# Fitting an antibody to a glutaredoxin-related protein

A glycine, flanked by an aspartate and a threonine, offers a stretch of exposed backbone at this site on a glutaredoxin-related protein from Amygdalobacter. Nearby lies a helical surface of leucines and charged residues. Our binder is an antibody Fv, numbered sequentially along each chain. All structures and binding outcomes here are computed predictions, not measurements.

Target: MIKVYGMPTCPDCVFVDEQIKDNANFQIIDIGANVRNLREFLSLRDKLEAFLEAKKAGSIGIPCFMLEDGTVSLNPAVVGLKQRTEADVIKGQACSLDGTGC

Starting design: VH: EVQLVESGGGLVQPGGSLRLSCAASGYKFYDHNTHWVRQAPGKGLEWVGMIMVVLDEPRFNPNFKDRFTISADTSKNTAYLQMNSLRAEDTAVYYCATSSVSGPFMVYWGQGTLVTVSS VL: DIQMTQSPSSLSASVGDRVTITCKSSQSLYDSVIKKNSLAWYQQKPGKAPKLLIYWASSLQSGVPSRFSGSGSGTDFTLTISSLQPEDFATYYCQQTYGRTFTFGQGTKVEIK

This is the structural model for those sequences.
Amino acid sequence: MIKVYGMPTCPDCVFVDEQIKDNANFQIIDIGANVRNLREFLSLRDKLEAFLEAKKAGSIGIPCFMLEDGTVSLNPAVVGLKQRTEADVIKGQACSLDGTGC
Amino acid sequence: EVQLVESGGGLVQPGGSLRLSCAASGYKFYDHNTHWVRQAPGKGLEWVGMIMVVLDEPRFNPNFKDRFTISADTSKNTAYLQMNSLRAEDTAVYYCATSSVSGPFMVYWGQGTLVTVSS
Amino acid sequence: DIQMTQSPSSLSASVGDRVTITCKSSQSLYDSVIKKNSLAWYQQKPGKAPKLLIYWASSLQSGVPSRFSGSGSGTDFTLTISSLQPEDFATYYCQQTYGRTFTFGQGTKVEIK
């Protein structure tokens, strides 16, 4: 089961969640729902180089994908999903300081 | 330069215990999963288990019936294999190896350390 | 446990020969989520650690000569050496990473004829 760290107010997370609706291969972990989920996510975000560019951009680093084999990626393509494009971007929904995503 | 150096191998009697170390350098220890793989003399490779270093979460081959544990000390960039209740069939070269968090394949390997279980 | 069976267990070949090694898994290694086969090939020379050759069934690892190639999908996989070189006499292992327990094939020893 692939863990998907995100939250409902993140447009990139919503775009991913719509693709995995009713898909038992994915488990959504809402980092806004409780402190335990947030701490779990931060343990990845604070340590892994996968988040370096997100941190530079002022992004949270979500959606984040963790596979059972220990693979961690911020790229939906790694888990067979489409990423939200510039055409899909909703104004005022950017989660980063440079406006490129969450 | 990526390096993995195993240590702690040697001769041990059946029923004994031994702790192997895998000292890592040249990469960010949290960004890799560390595996233990063994090879009995003249035999093939057998995956013992791994630790997801970032989460401190080990995973084991169930064939070892909880006799082995895997841990890591991130302050020393070192992974450990604790082996208990050793048997003659545990005689093997033990390798540590890493996979990055971007894939499960073992790119970097140590030289191996020999464990001999004999009376 | 996903069982991995290699064929042959050993072979003798001459420099320049085309060598084919097969690996069969007890269940499909195709991951429909990531759309890849969770299979790797390793080379091991006597007294040395294994070296990754092929990952995701057909992707060539950096620094590995192009005479090595991987193919197959599902349960049947093949490692091919197009023109055997002296340094290629070794034992070759397939490995699955689809399950919770990673498993290797029993190995194929490639020897000088």

Each candidate is built from the working design, the best so far, and compared with it.

## The target's strands and neighboring helix

The first candidate carries heavy-chain V101->F, in CDR-H3, and the predicted outcome for binding is a decline. The valine rests against target L48 and V72 and forms a backbone hydrogen bond with V72. Phenylalanine only grazes T71 and V72, and light-chain V33 loses its backbone bond to target G80. The ring is probably too bulky to let the backbones meet.

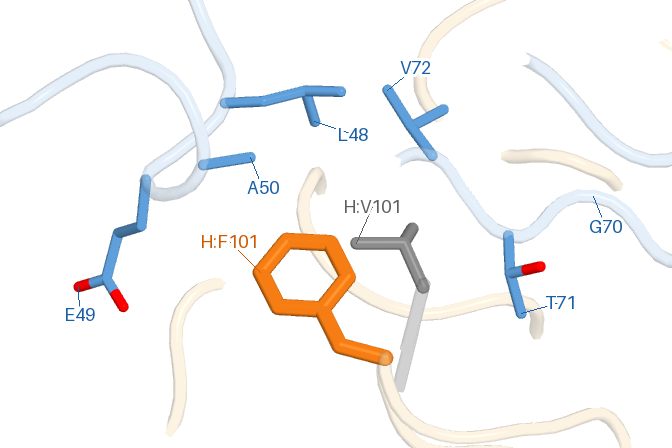
Heavy-chain V101->F near target L48, T71 and V72, with the old side chain gray, the new one orange and the target blue. Dashes in these pictures mark polar contacts in a single prediction; only those that persist from model to model count as bonds in the text.

With heavy-chain N33->Y/P104->S, predicted affinity falls sharply. In the working design, N33 of CDR-H1 hydrogen-bonds to the backbone of target G70, while P104 of CDR-H3 lies against D69. The candidate yields no reliable bound structure. Both mutations alter contacts with the same short segment, and we cannot divide the blame.

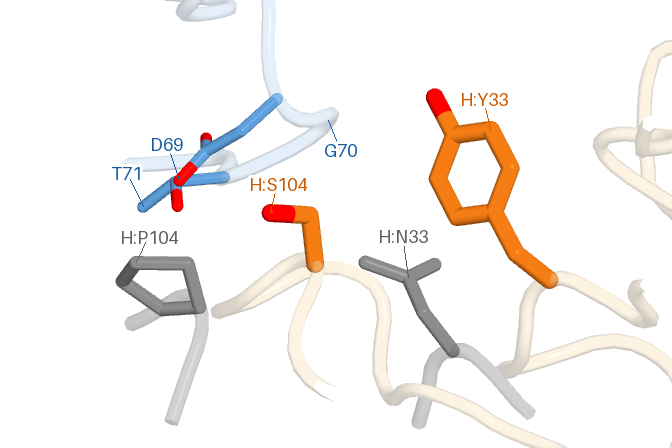
Heavy-chain N33->Y/P104->S beside target D69, G70 and T71.

For the heavy-chain K28->L/L55->H variant, modelled binding strength shrinks greatly. K28, in CDR-H1, has a salt bridge with target E49, and L55, in CDR-H2, nestles against L44 and M66. Again no dependable pose emerges. Putting polar histidine against a greasy patch may be costly, but the charge pair is removed at the same time.

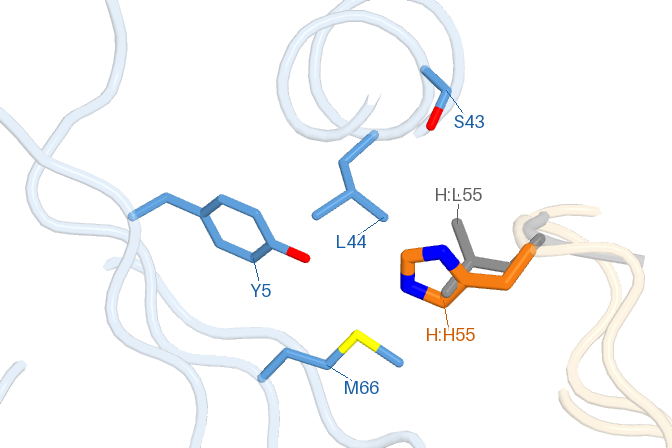
Heavy-chain L55->H near target L44 and M66.

Next comes heavy-chain Y30->F/E57->D, and the predicted outcome is an improvement. Either ring at position 30 leans on target K47, while neither acid at position 57, in CDR-H2, makes a steady contact. Heavy-chain M52 loses touch with target G70. These contacts do not explain the gain, and neither mutation can claim it alone. The pair enters the working design.

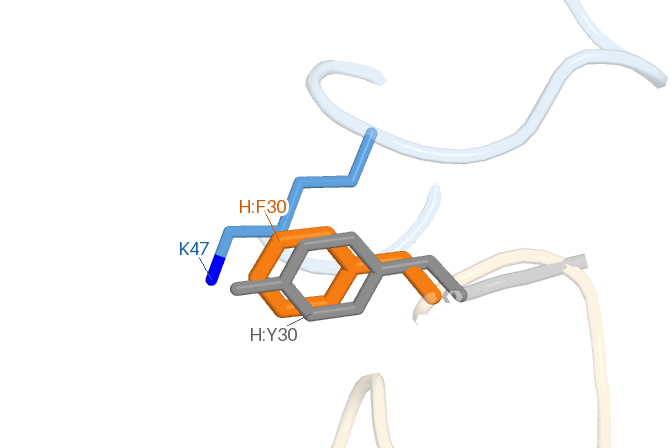
Heavy-chain Y30->F beside target K47.

## Around target D69 and T71

With light-chain S38->R, in CDR-L1, computed affinity rises. Serine has no lasting contact with the target, whereas the long, positive arginine forms a salt bridge with D69. Heavy-chain N33 and M52 also settle against target G70, suggesting that the charge pair helps seat the whole segment. R38 is carried forward.

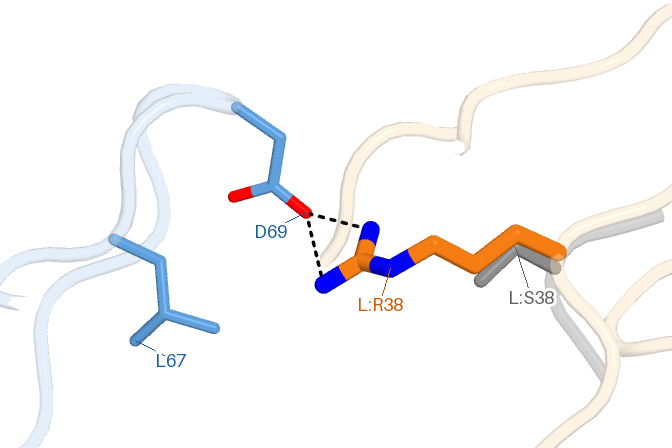
Light-chain S38->R near target L67 and D69.

For heavy-chain S102->A, in CDR-H3, predicted binding strength persists at about the same level. Serine and alanine both merely brush target T71, so the hydroxyl appears to contribute little. The working design keeps serine.

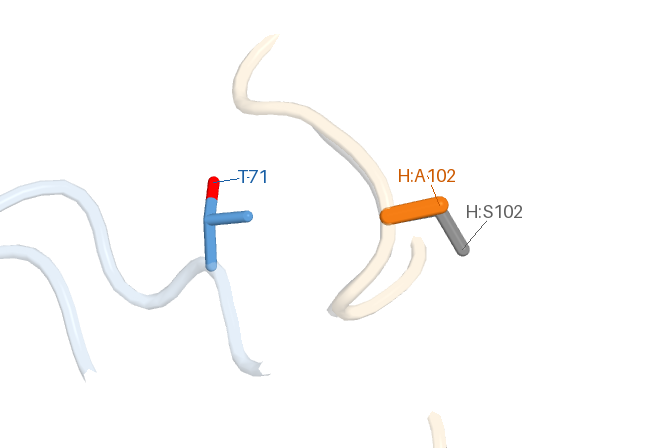
Heavy-chain S102->A beside target T71.

The next candidate carries light-chain I34->L, and the expected outcome for binding is essentially no change. In the working design, this CDR-L1 isoleucine skims target L67, V78 and V79. Leucine sits more snugly against L67 and V79, but the closer fit brings no clear benefit and is not adopted.

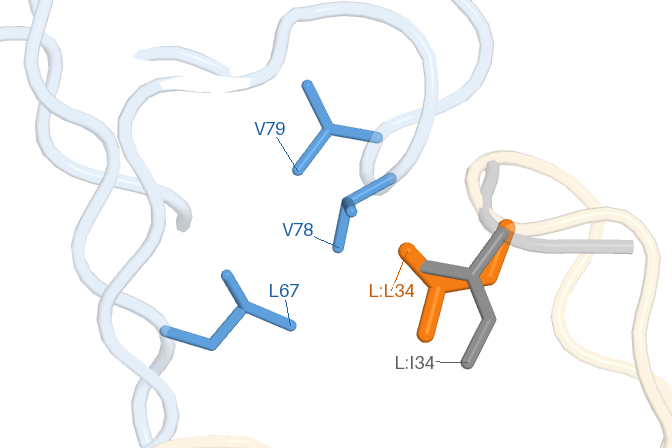
Light-chain I34->L near target L67, V78 and V79.

With heavy-chain G103->K, modelled affinity rises. Like the glycine, lysine makes only glancing contact with target T71, and it forms no salt bridge. Its neighbor, heavy-chain P104, now presses against T71, however. Replacing flexible glycine may steady CDR-H3, and a positive charge may suit this acidic region. K103 joins the working design.

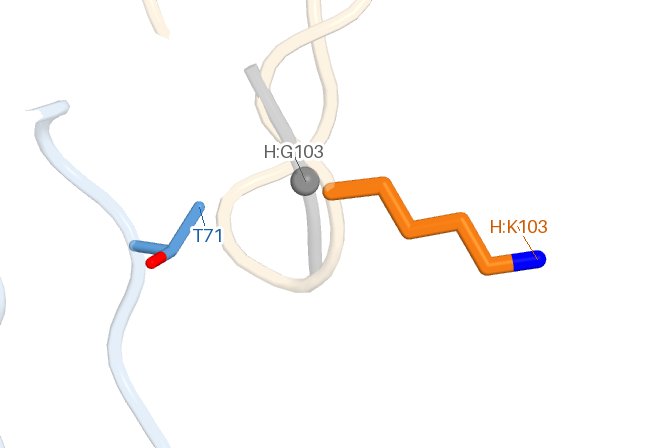
Heavy-chain G103->K beside target T71.

## Target K47, L48 and G70

For the reversion heavy-chain F30->Y, predicted binding strength holds about level. Both rings lie along target K47, and light-chain V33 gains contact with target I2. The hydroxyl seems unimportant here, which raises the possibility that E57->D supplied the earlier gain, although it is never tested alone. F30 stays.

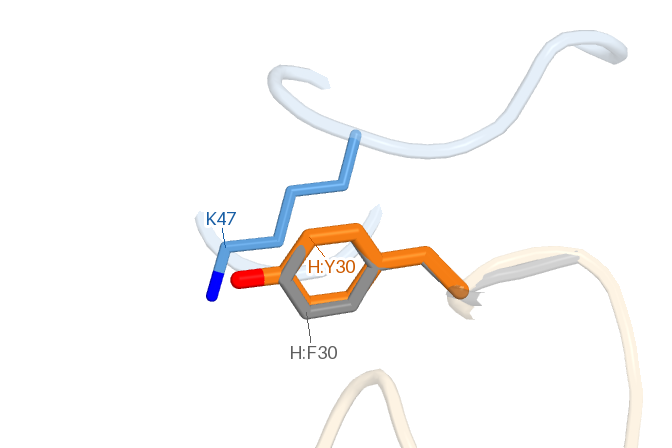
Heavy-chain F30->Y beside target K47.

Now the mutations are heavy-chain F30->Y/N33->S, and the predicted outcome is a decline. The ring still meets target K47, but serine scarcely reaches G70 and loses asparagine's hydrogen bond. Added contacts, from heavy-chain V101 to target V72 and light-chain V33 to target I2, do not compensate. Since F30->Y alone is neutral, the shorter side chain at 33 is the likely cause.

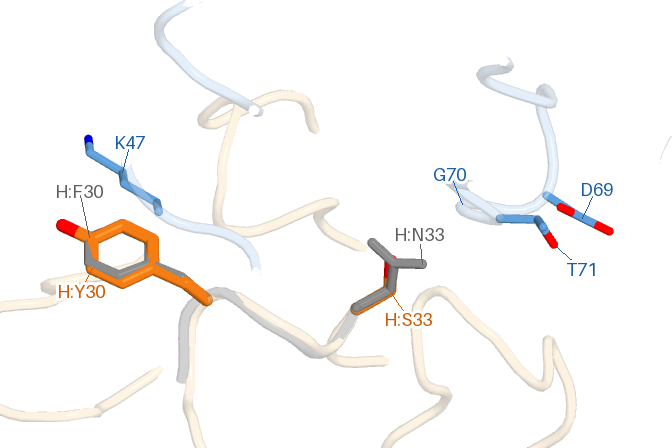
Heavy-chain F30->Y/N33->S near target K47, D69 and G70.

With heavy-chain V54->H, in CDR-H2, computed affinity falls steeply. Valine fits against target L44, K47 and L48. Histidine keeps the leucines, leaves K47 and reaches G70, hydrogen-bonding to its backbone. Meanwhile heavy-chain N33 gives up G70 for the backbone of D69, and heavy-chain M52 loses target M66 and gains D69. The larger polar ring seems to buy its new bond by displacing well-placed neighbors.

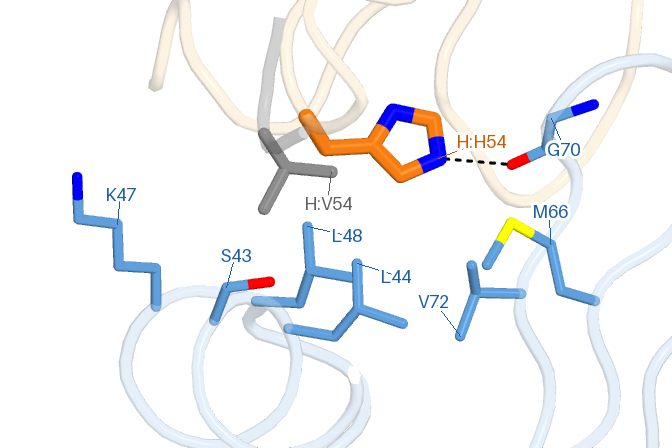
Heavy-chain V54->H among target L44, K47, L48 and G70.

## The CDR-H3 rim and the L44 patch

For heavy-chain S102->Y, modelled binding strength remains much as it was. Where serine grazes target T71, tyrosine extends to A50, resting against it and hydrogen-bonding to its backbone. Light-chain V33 also picks up target V79. Extra contacts need not bring a net gain, and this mutation is left behind.

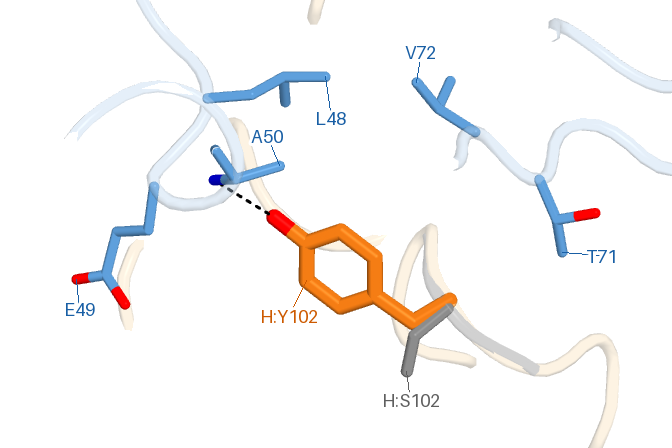
Heavy-chain S102->Y near target A50 and T71.

Another candidate carries heavy-chain S102->N, and the predicted outcome is no real change. Asparagine lightly touches target V72 as well as T71, and light-chain V33 gains target I2. With alanine, tyrosine and asparagine all tolerated, position 102 looks permissive. Serine remains.

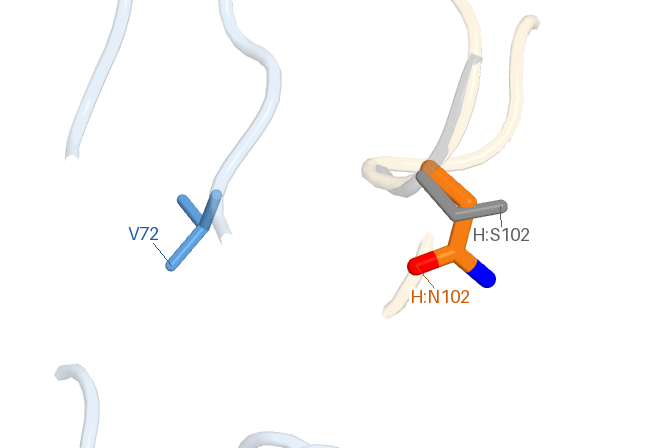
Heavy-chain S102->N beside target V72.

With heavy-chain L55->I, expected affinity stays about where it was. Isoleucine covers target L44 and M66 as leucine does, and heavy-chain V54 adds a backbone hydrogen bond to target K47. The patch apparently accepts either branched hydrocarbon, and the working design retains leucine.

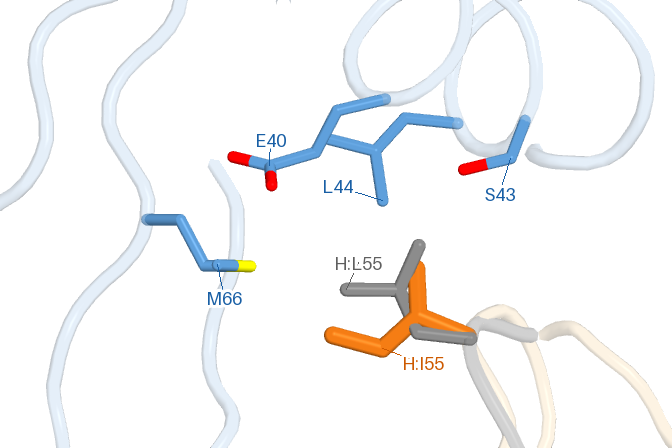
Heavy-chain L55->I against target L44 and M66.

## The G70 segment and target E49

For heavy-chain F30->Y/P104->V, predicted binding strength shrinks. The ring at 30 keeps target K47, and light-chain V33 gains target V79. But proline touches both target D69 and T71, whereas valine holds only D69. Given that F30->Y alone is neutral, the loss probably comes from removing proline, whose ring may both fit this surface and constrain the loop.

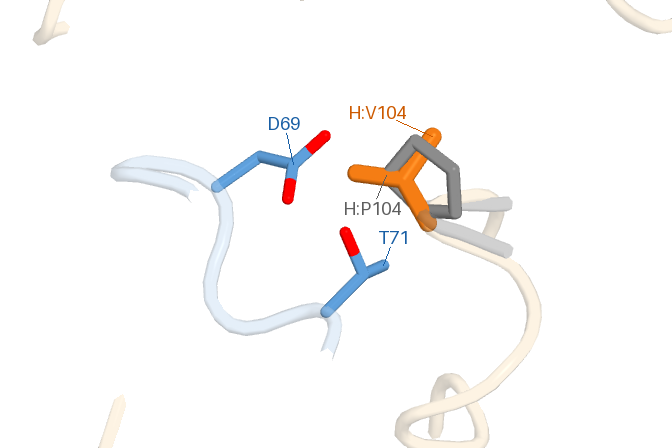
Heavy-chain P104->V beside target D69 and T71.

Heavy-chain N33->S is now made by itself, and the predicted outcome is a large decline. Asparagine lies against target G70 and bonds to its backbone, while serine has no steady partner. The pose shifts, with heavy-chain M52 losing target G70 and heavy-chain P104 losing T71. This supports reading N33 as an anchor, though the contacts leave unclear why the drop is milder alongside F30->Y.

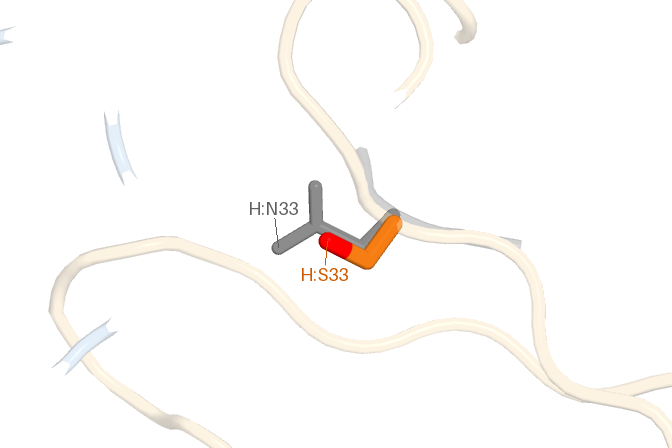
Heavy-chain N33->S, with the old binder laid onto the new pose and no target residue close enough to draw.

With heavy-chain K28->A, computed affinity is about unchanged. In the working design, lysine touches target E49 but no longer forms the starting salt bridge. Alanine barely reaches E49, and light-chain V33 gains target I2. K28 is retained but seems dispensable, hinting that L55->H was the greater problem in the earlier pair.

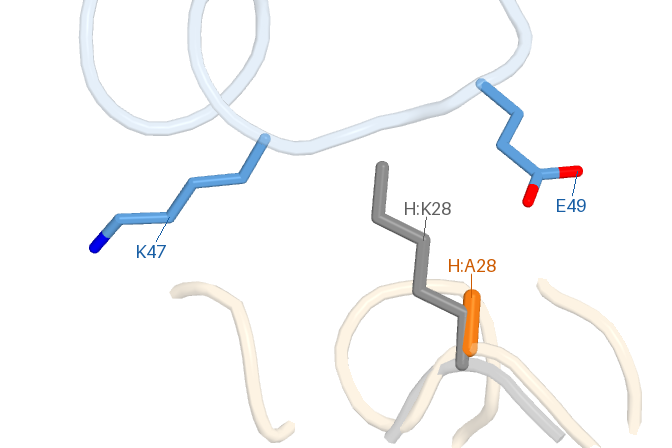
Heavy-chain K28->A near target K47 and E49.

## The interface as a whole

The best design combines heavy-chain Y30->F/E57->D/G103->K with light-chain S38->R. It is predicted to bind far better than the start, through a confidently modelled interface.

Final design: VH: EVQLVESGGGLVQPGGSLRLSCAASGYKFFDHNTHWVRQAPGKGLEWVGMIMVVLDDPRFNPNFKDRFTISADTSKNTAYLQMNSLRAEDTAVYYCATSSVSKPFMVYWGQGTLVTVSS VL: DIQMTQSPSSLSASVGDRVTITCKSSQSLYDSVIKKNRLAWYQQKPGKAPKLLIYWASSLQSGVPSRFSGSGSGTDFTLTISSLQPEDFATYYCQQTYGRTFTFGQGTKVEIK

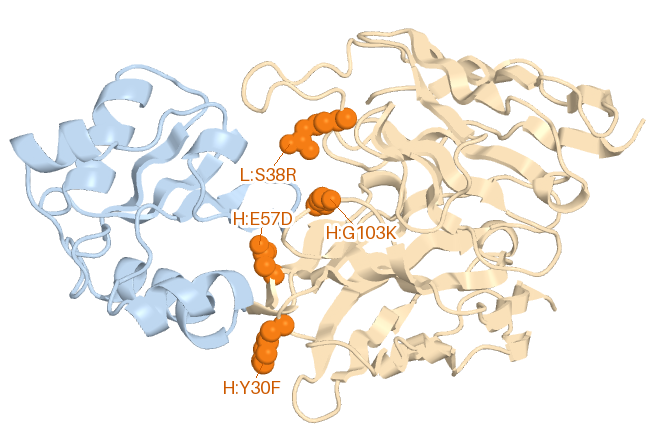
The final complex, with the target pale blue, the binder pale orange and side chains that differ from the start as orange spheres.

The predictions favor a binder that holds the target's D69 to V72 segment closely. That means asparagine at heavy-chain 33 for the G70 backbone, arginine at light-chain 38 for D69, and proline at heavy-chain 104 against D69 and T71. Lysine is favored over glycine at heavy-chain 103, perhaps indirectly.

On the target's L44, L48 and M66 surface, they favor modest hydrophobic side chains: valine at heavy-chain 54, leucine or isoleucine at 55, and valine at 101, where the backbone also pairs with target V72. Target K47 accepts either phenylalanine or tyrosine at heavy-chain 30. Heavy-chain 28 and 102 and light-chain 34 tolerate the single mutations tried, without predicted gain.

The changes to avoid, by these predictions, are bulky rings at heavy-chain 54 or 101, a shortened side chain at 33 and, probably, loss of the proline at 104. A new hydrogen bond is unlikely to help if it displaces the contacts around target G70.